The patch of urease subunit gamma covered by this nanobody had two parts. On one side, helices offered a mix of greasy and charged side chains. On the other, an acidic loop ran into a strand whose backbone was available for hydrogen bonding.

The target sequence: MLLTPHEQDRLLLSYAAELARRRRARGLRLNHPEAVAILTDHILEGARDGRSVAELMASGRDVLGRDDVMEGVPEMLDDVQVEATFPDGTKLVTVHHPIA

The starting nanobody: QVQLQESGGGLVQPGGSLRLSCAASGFTFDDYAMYWVRQAPEKGLEWVSTISSDGDNTYYKDSVKGRFTVSRDNAKNTLYLQMNSLKPEDAAQYYCAKSPFVDIVVSNFGFDEEYRGQGTQVTVSS

Structure prediction before any mutation:
């Protein structure tokens, strides 16, 4: 099966998040791309699950703590923004300071 | 290799207007969402506006809503920001930036230097 470029990138993002979750489960501290992948996947899958923008803005702050990531990563992530499709339309979800 | 070149900045009086342009090359422009971000002296990057890859969805920071208009011309590989009713707090270095994923709008204002240009300065005289 041939995948479109969009489908390829969505799969890459999904798998990057899965690898990051496995690394976190082993006690590894995540780097910046791994943290972004987990946060982005959380928002996209939550929208697919029918959660609201407000729910995802709140839950996005609960995905990763400082101990989950390498030094400096929380400060590199001031905002993470992801556009997702909801039952009432396509909206931009912004998670401010996802790692407090 | 991604190349983004901002232009159109300058000095204006409060209430004035500027139109910023961003010329893109080295990637398939119409596959990616694009962003405008800005940075005032000694401040972090601040998101200003986002436009989807096809131009159909636009998003604005509340403080610029109604004054700024983001647009794109996919045939010319160019992103625009029309800035009207400029205020002193709008003074900053303005950057255009590219989403890292095809048709996936993902931004990270604290890190993605490799996906933004060198910037163009907007100064609003007091």
């Amino acid at each position: 099966m041939l995948l479109t470029p969009h489908e390829q990138d969505r799969l890459l993002l999904s798998y990057a998040a899965e690898l990051a979750r496995r690394r976190r489960a082993r006690g590894l501290r995540l780097n910046h791309p791994e943290a972004v992948a987990i946060l982005t996947d959380h928002i996209l899958e939550g929208a697919r699950d029918g959660r609201s923008v407000a729910e995802l803005m709140a839950s996005g702050r609960d995905v990763l703590g400082r101990d989950d990531v390498m030094e400096g990563v929380p400060e590199m992530l001031d905002d993470v923004q992801v556009e997702a499709t909801f039952p009432d339309g396509t909206k931009l979800v912004t998670v401010h300071h996802p790692i407090a | 290799q991604v190349q983004l070149q901002e232009s159109g900045g300058g000095l204006v009086q409060p209430g004035g207007s500027l139109r910023l342009s961003c010329a893109a090359s080295g990637f398939t422009f119409d596959d990616y969402a694009m962003y405008w971000v800005r940075q005032a002296p000694e401040k972090g990057l601040e998101w200003v506006s986002t436009i989807s890859s096809d131009g159909d969805n636009t998003y604005y920071k509340d403080s610029v809503k109604g004054r700024f208009t983001v647009s794109r011309d996919n045939a010319k590989n160019t992103l625009y920001l029309q800035m009207n009713s400029l205020k002193p707090e709008d003074a900053a270095q303005y950057y255009c930036a590219k989403s890292p994923f095809v048709d996936i709008v993902v931004s990270n204002f604290g890190f993605d230097e490799e996906y933004r240009g060198q910037g163009t300065q907007v100064t609003v005289s007091s």

Nothing was measured in a lab: the structures and the effect of every swap came from computer prediction. Residues are numbered sequentially along each chain, not by an antibody scheme.

The binder began with most of its contacts in CDR3, its third binding loop. Each variant was built on the baseline, the best design up to that point, and compared with it.

The thing to know about swapping isoleucine 104 to phenylalanine, serine 107 to proline and phenylalanine 111 to leucine is that it weakened the predicted interaction. The original residues had touched the target's Arg10, Gln81, and His32 and Met76, respectively, but the variant could not be placed reliably. Proline lacks a backbone NH, so it may have disrupted the backbone pairing with Gln81.

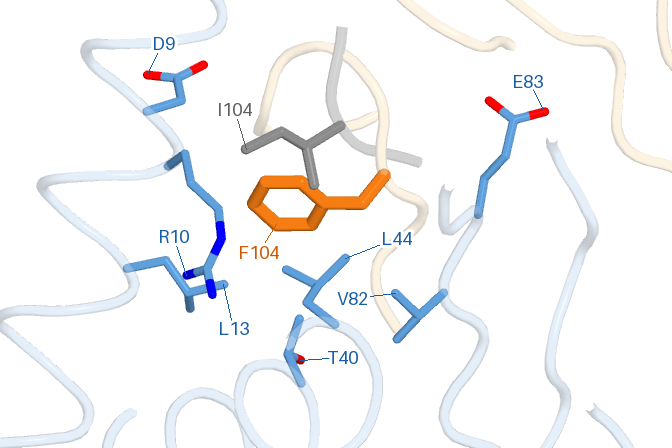
Isoleucine 104 (gray) to phenylalanine (orange), with target residues in blue, including Arg10 and Leu13. In every panel, a dashed line is a polar contact in that particular model; some don't hold up in repeat predictions, and the text doesn't count them.

The aspartate 103 to glutamine variant showed essentially unchanged predicted binding. The side chain traded the target's His6 for Leu44, while contacts with Leu92 and Met76 were lost elsewhere. The swap was not kept.

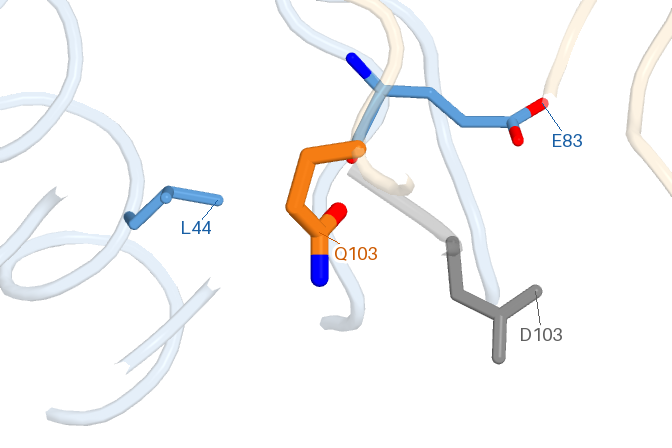
Aspartate 103 to glutamine near target Leu44 and Glu83, with the old binder overlaid on the new pose.

Following swaps of aspartate 103 to phenylalanine, phenylalanine 109 to asparagine and glycine 110 to aspartate, modelled binding was about the same. The binder shifted, and its new ring lay against the target's Asp9, Leu13, Thr40 and Leu44, while position 109 let go of Asp79 and Gln81. Gains and losses may have cancelled, and the baseline stood.

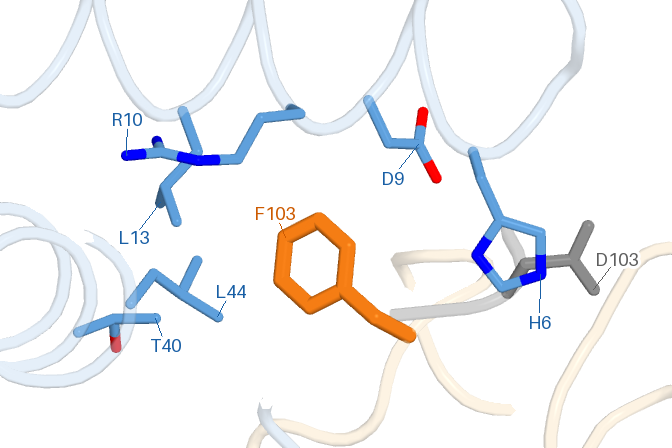
Aspartate 103 to phenylalanine, with target Leu13, Thr40 and Leu44.

Changing tyrosine 59 to arginine, valine 105 to lysine and asparagine 108 to tyrosine greatly weakened the predicted interaction. The binder's Tyr59 and Val105 had both hydrogen-bonded to the target's Glu83 and rested against it, while Asn108 only grazed the surface. Positive charges might seem suited to a glutamate, yet no dependable complex emerged.

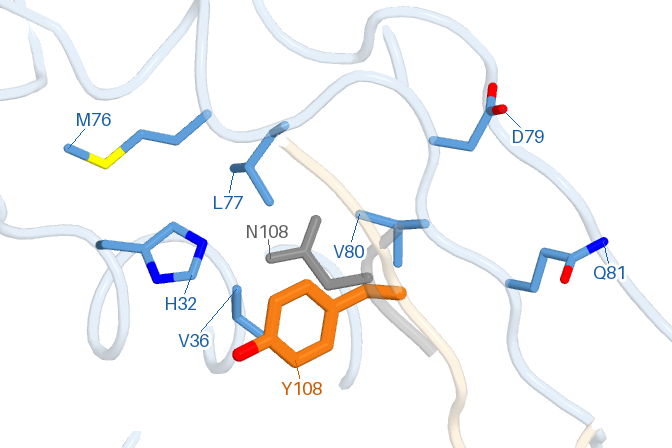
Asparagine 108 to tyrosine, with target His32, Val36 and Met76.

The variant combining isoleucine 104 to phenylalanine, serine 107 to proline and glycine 110 to histidine showed sharply reduced computed binding. The binder's Gly110 had no steady contact to lose, though its flexibility may have helped the loop turn. With the new structure uncertain, no single swap could be blamed.

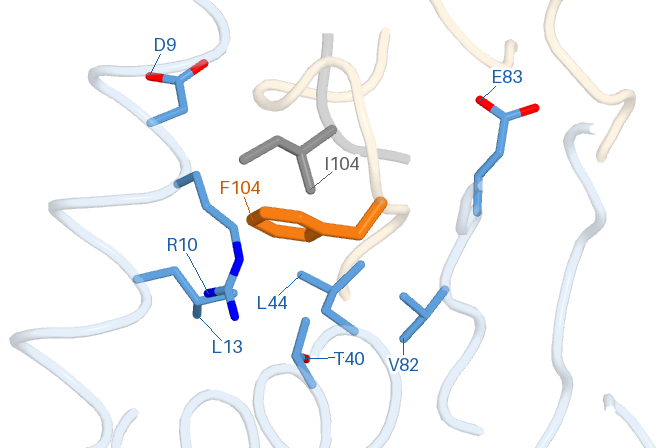
Isoleucine 104 to phenylalanine, with target Asp9, Arg10 and Leu13.

After serine 107 to proline, glycine 110 to phenylalanine and phenylalanine 111 to leucine, predicted binding was reduced. The backbone bond to the target's Gln81 and the ring contact with His32 and Met76 were again at stake, and the binder found no convincing position. Proline was a recurring suspect, but never appeared alone.

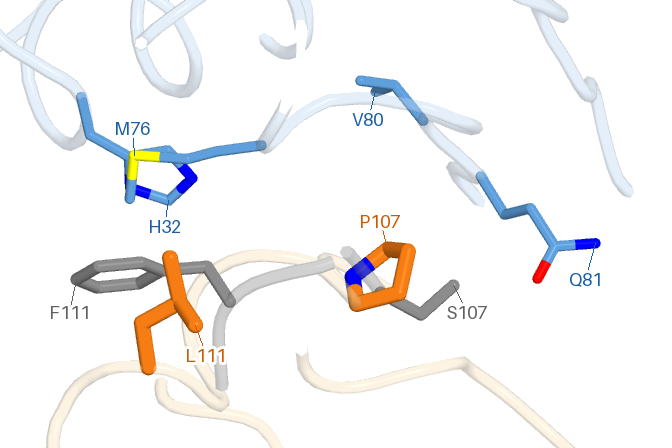
Serine 107 to proline and phenylalanine 111 to leucine, with target His32, Met76 and Gln81.

Swapping serine 107 to lysine and asparagine 108 to aspartate weakened the modelled interaction. The geometry was unresolved, but the binder's Asn108 had sat near the target's Asp78 and Asp79, which might repel a negative charge at that spot.

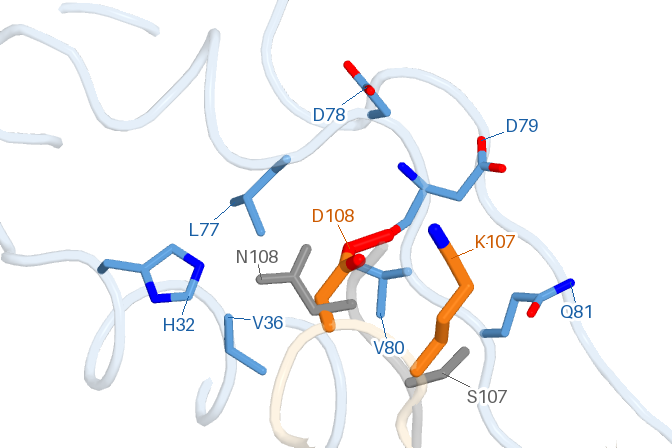
Serine 107 to lysine and asparagine 108 to aspartate, with target Asp78, Asp79 and Gln81.

The serine 107 to methionine variant showed reduced predicted binding. The backbone bond to the target's Gln81 disappeared, and methionine merely brushed Asp79. The binder's framework residue Trp47 also lost the target's Leu92. A side chain, it seemed, could unsettle a bond made by the backbone.

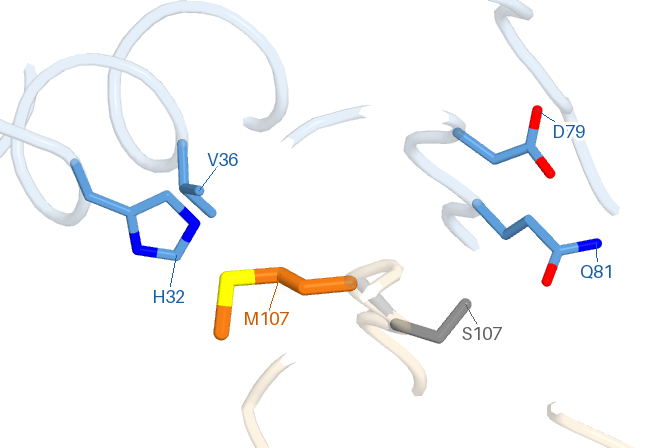
Serine 107 to methionine, with target Asp79 and Gln81.

Following phenylalanine 101 to tyrosine and phenylalanine 109 to glutamate, predicted binding was enhanced, and both swaps entered the baseline. Tyrosine kept the ring contact with the target's Asp9 and Leu13. Glutamate hydrogen-bonded to the backbone of the target's Asp78 and Asp79, which may have offset the nearby like charges. Elsewhere, the binder's Asn57, Ile104 and Asn108 gained contacts with Glu83, Leu13 and Val80, respectively. The credit could not be divided between the swaps.

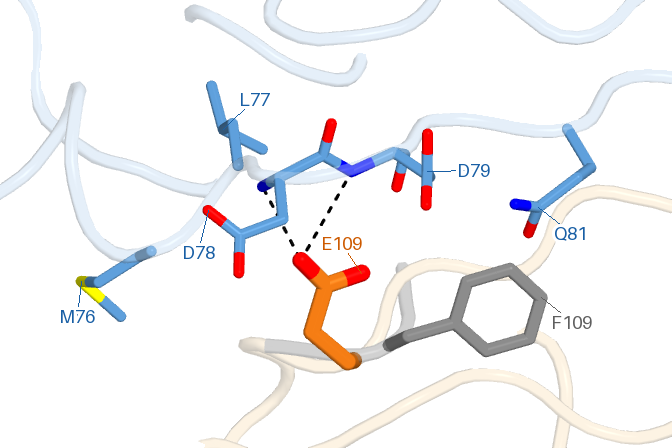
Phenylalanine 109 to glutamate, with target Asp78, Asp79 and Gln81.

The thing to know about tyrosine 101 to isoleucine, valine 106 to aspartate and phenylalanine 111 to tryptophan is that together they severely weakened the predicted interaction. No trustworthy arrangement remained. The binder's Val106 had nestled against the target's Thr40 and Val82, where burying a charge was probably costly, though two aromatic contacts changed too.

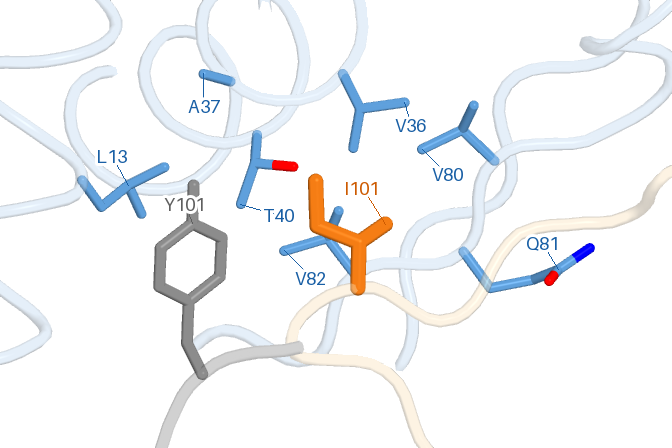
Tyrosine 101 to isoleucine, overlaid on the earlier design's pose, with target Leu13, Thr40 and Val82.

The variant with tyrosine 59 to lysine, valine 102 to threonine and phenylalanine 111 to serine showed much lower modelled binding. It removed rings from the target's Glu83 and Leu92 and from His32 and Val36, and added polarity beside Pro5 and His6. Its placement was too uncertain to separate those effects.

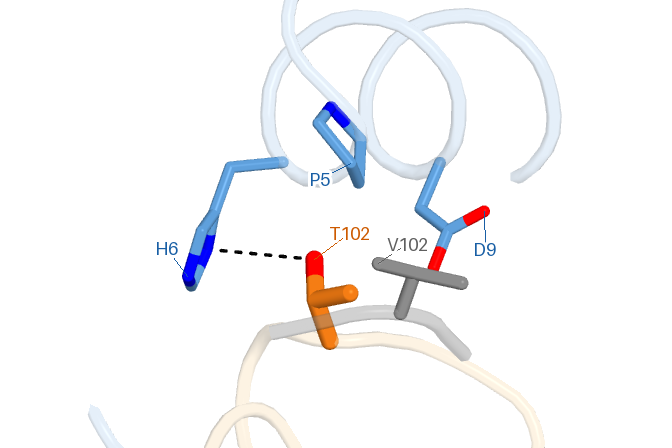
Valine 102 to threonine, with target Pro5, His6 and Asp9.

Following isoleucine 104 to valine, predicted binding fell steeply. Isoleucine had leaned on the target's Arg10 and Leu13, and with just one carbon fewer the binder had no clear docking position. Valine may have been too short to fill that space.

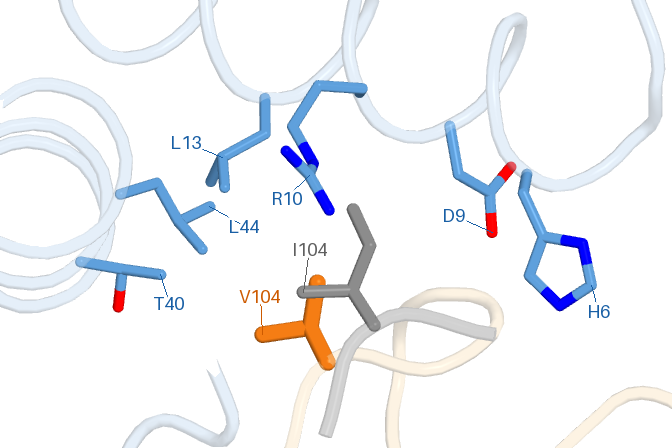
Isoleucine 104 to valine, with target Arg10 and Leu13.

Changing aspartate 56 to serine, tyrosine 101 to phenylalanine and glutamate 109 to tryptophan weakened the computed interaction. Position 56 stayed out of steady contact and position 101 kept its partners. Tryptophan, however, lay against the target's Val36 instead of bonding to the acidic loop, and the binder's Gly110 lost a backbone bond to Met76. That made position 109 the likeliest cause.

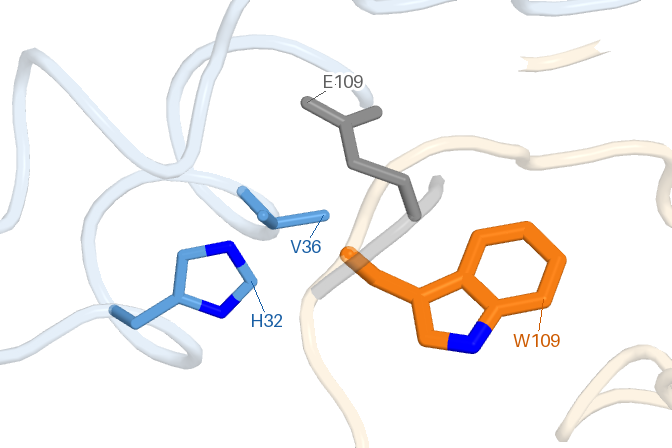
Glutamate 109 to tryptophan near target His32 and Val36, with the old binder overlaid on the new pose.

The serine 107 to phenylalanine variant showed improved predicted binding and became the baseline. It kept the backbone bond to the target's Gln81 and replaced serine's additional hydrogen bond with packing against that residue. A flat ring may suit this strand better than flexible methionine, although methionine was tried on an earlier baseline.

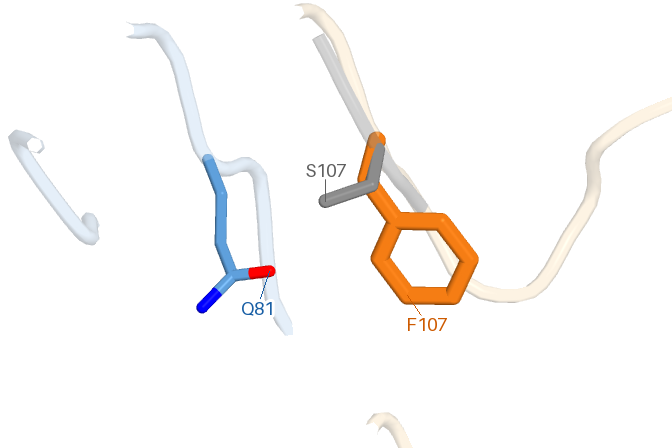
Serine 107 to phenylalanine, with target Gln81.

After serine 52 to arginine, in CDR2, modelled binding was essentially unaltered, and the swap was dropped. Arginine formed a salt bridge with the target's Glu83 where serine had no steady partner. The cost of stripping water from both charges may have absorbed the gain.

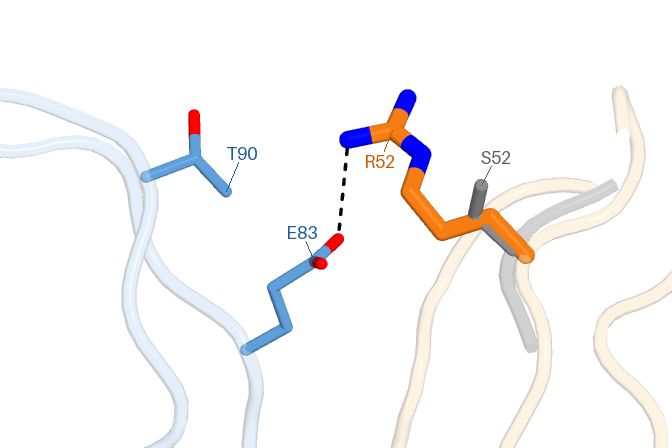
Serine 52 to arginine, with target Glu83 and Thr90.

Swapping aspartate 56 to serine alone strengthened the predicted interaction, and it was carried forward. Neither residue at this CDR2 position touched the target steadily, so direct contacts did not explain the result. The binder's Asn108 did gain a bond to the target's Met76 backbone, and shedding negative charge may have helped against an acidic surface.

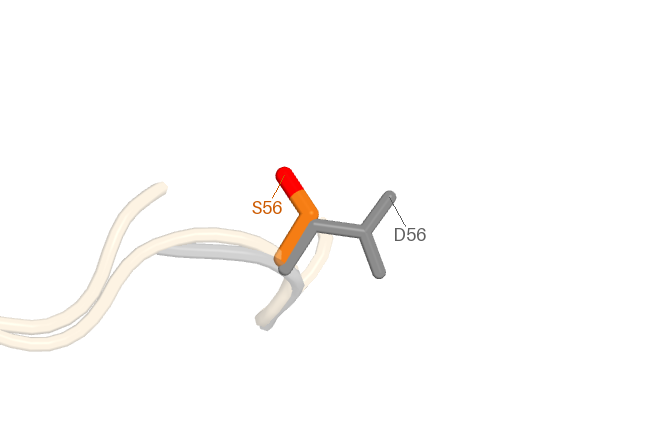
Aspartate 56 to serine, with no target residue close enough to draw.

The isoleucine 104 to phenylalanine variant showed greatly reduced predicted binding. The ring touched the target's His6, Arg10 and Leu13, where isoleucine had touched Asp9 and Arg10. Those contacts did not explain so large a drop, though the bulkier ring may have fitted awkwardly in this version of the loop.

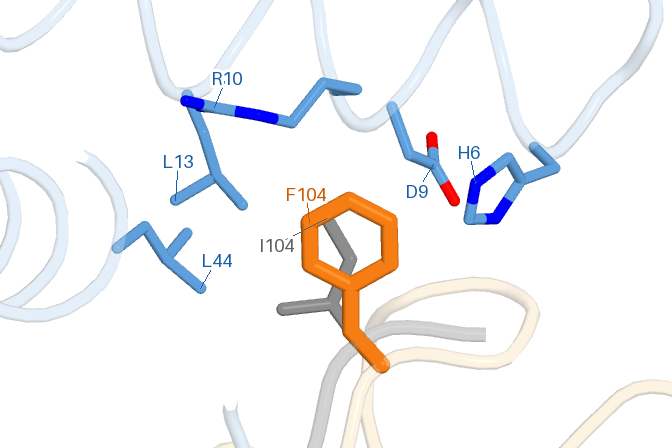
Isoleucine 104 to phenylalanine, with target His6, Arg10 and Leu13.

Following phenylalanine 111 to serine, computed binding was far lower. The ring had covered the target's His32 and Val36, whereas serine scarcely reached His32. The binder's Asn108 also lost bonds to the target backbone at Met76 and Asp79, suggesting that the ring had braced its neighbours.

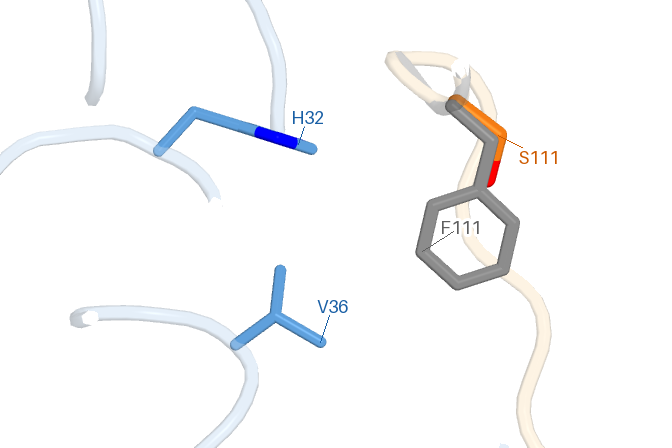
Phenylalanine 111 to serine, with target His32 and Val36.

The thing to know about serine 99 to aspartate, isoleucine 104 to phenylalanine and valine 106 to isoleucine is that together they strengthened the predicted interaction, and all were kept. The binder's Phe104 now spanned the target's His6, Asp9, Arg10 and Leu13. Its Ile106 held the target's Thr40 and reached Leu13 as well, while position 99 still made no steady contact. Since the same phenylalanine had fared so poorly alone, one or both companions probably helped the loop accommodate it.

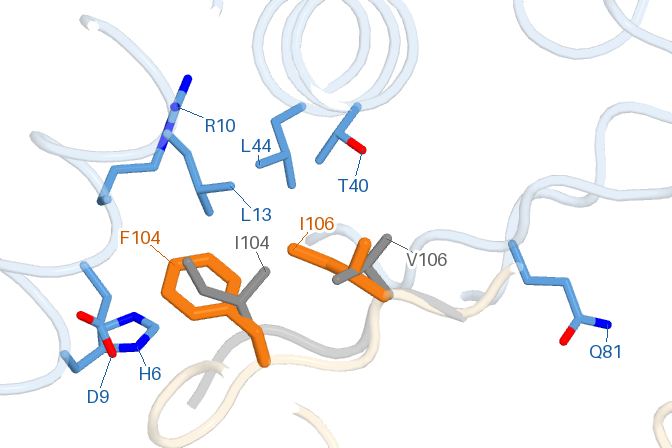
Isoleucine 104 to phenylalanine and valine 106 to isoleucine, with target His6, Asp9, Arg10, Leu13 and Thr40.

That variant was the best overall, with a confidently modelled interface and predicted binding far better than at the start.

Its sequence: QVQLQESGGGLVQPGGSLRLSCAASGFTFDDYAMYWVRQAPEKGLEWVSTISSDGSNTYYKDSVKGRFTVSRDNAKNTLYLQMNSLKPEDAAQYYCAKDPYVDFVIFNEGFDEEYRGQGTQVTVSS

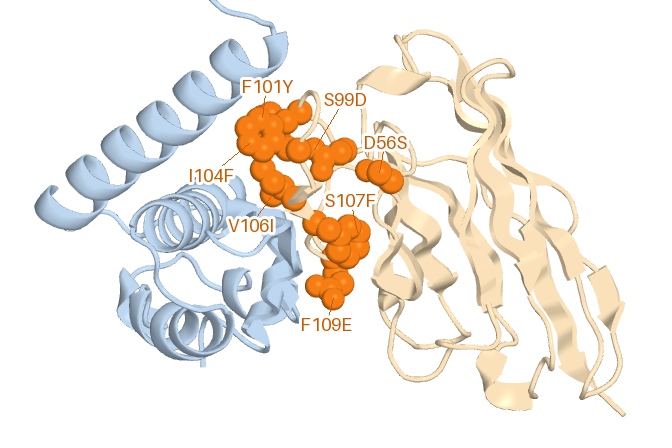
The final complex, with the target pale blue, the binder pale orange and the changed side chains as orange spheres.

Against this target, the predictions favored a CDR3 that paired with the strand and filled the helical surface beside it. On the strand, the binder's Val105 and Phe107 made backbone bonds to Glu83 and Gln81, supported by its Trp47, Asn57 and Tyr59. On the helices, the favored binder had an aromatic ring at 101, valine at 102 and well-matched hydrophobic residues at 104 and 106, with Phe104 succeeding only alongside Asp99 and Ile106. Near the acidic loop, it had hydrogen-bonding residues at 108 and 109 and glycine at 110. Serine beat aspartate at 56, and Phe111 was worth keeping, although it was not among the final model's main contacts.

The predictions argued against shrinking 104 or 111 and against methionine at 107. Combinations with proline or lysine at 107, or a charge at 59, 105, 106 or 108, also fared poorly. Position 103 tolerated change, and an added salt bridge from position 52 brought no predicted gain.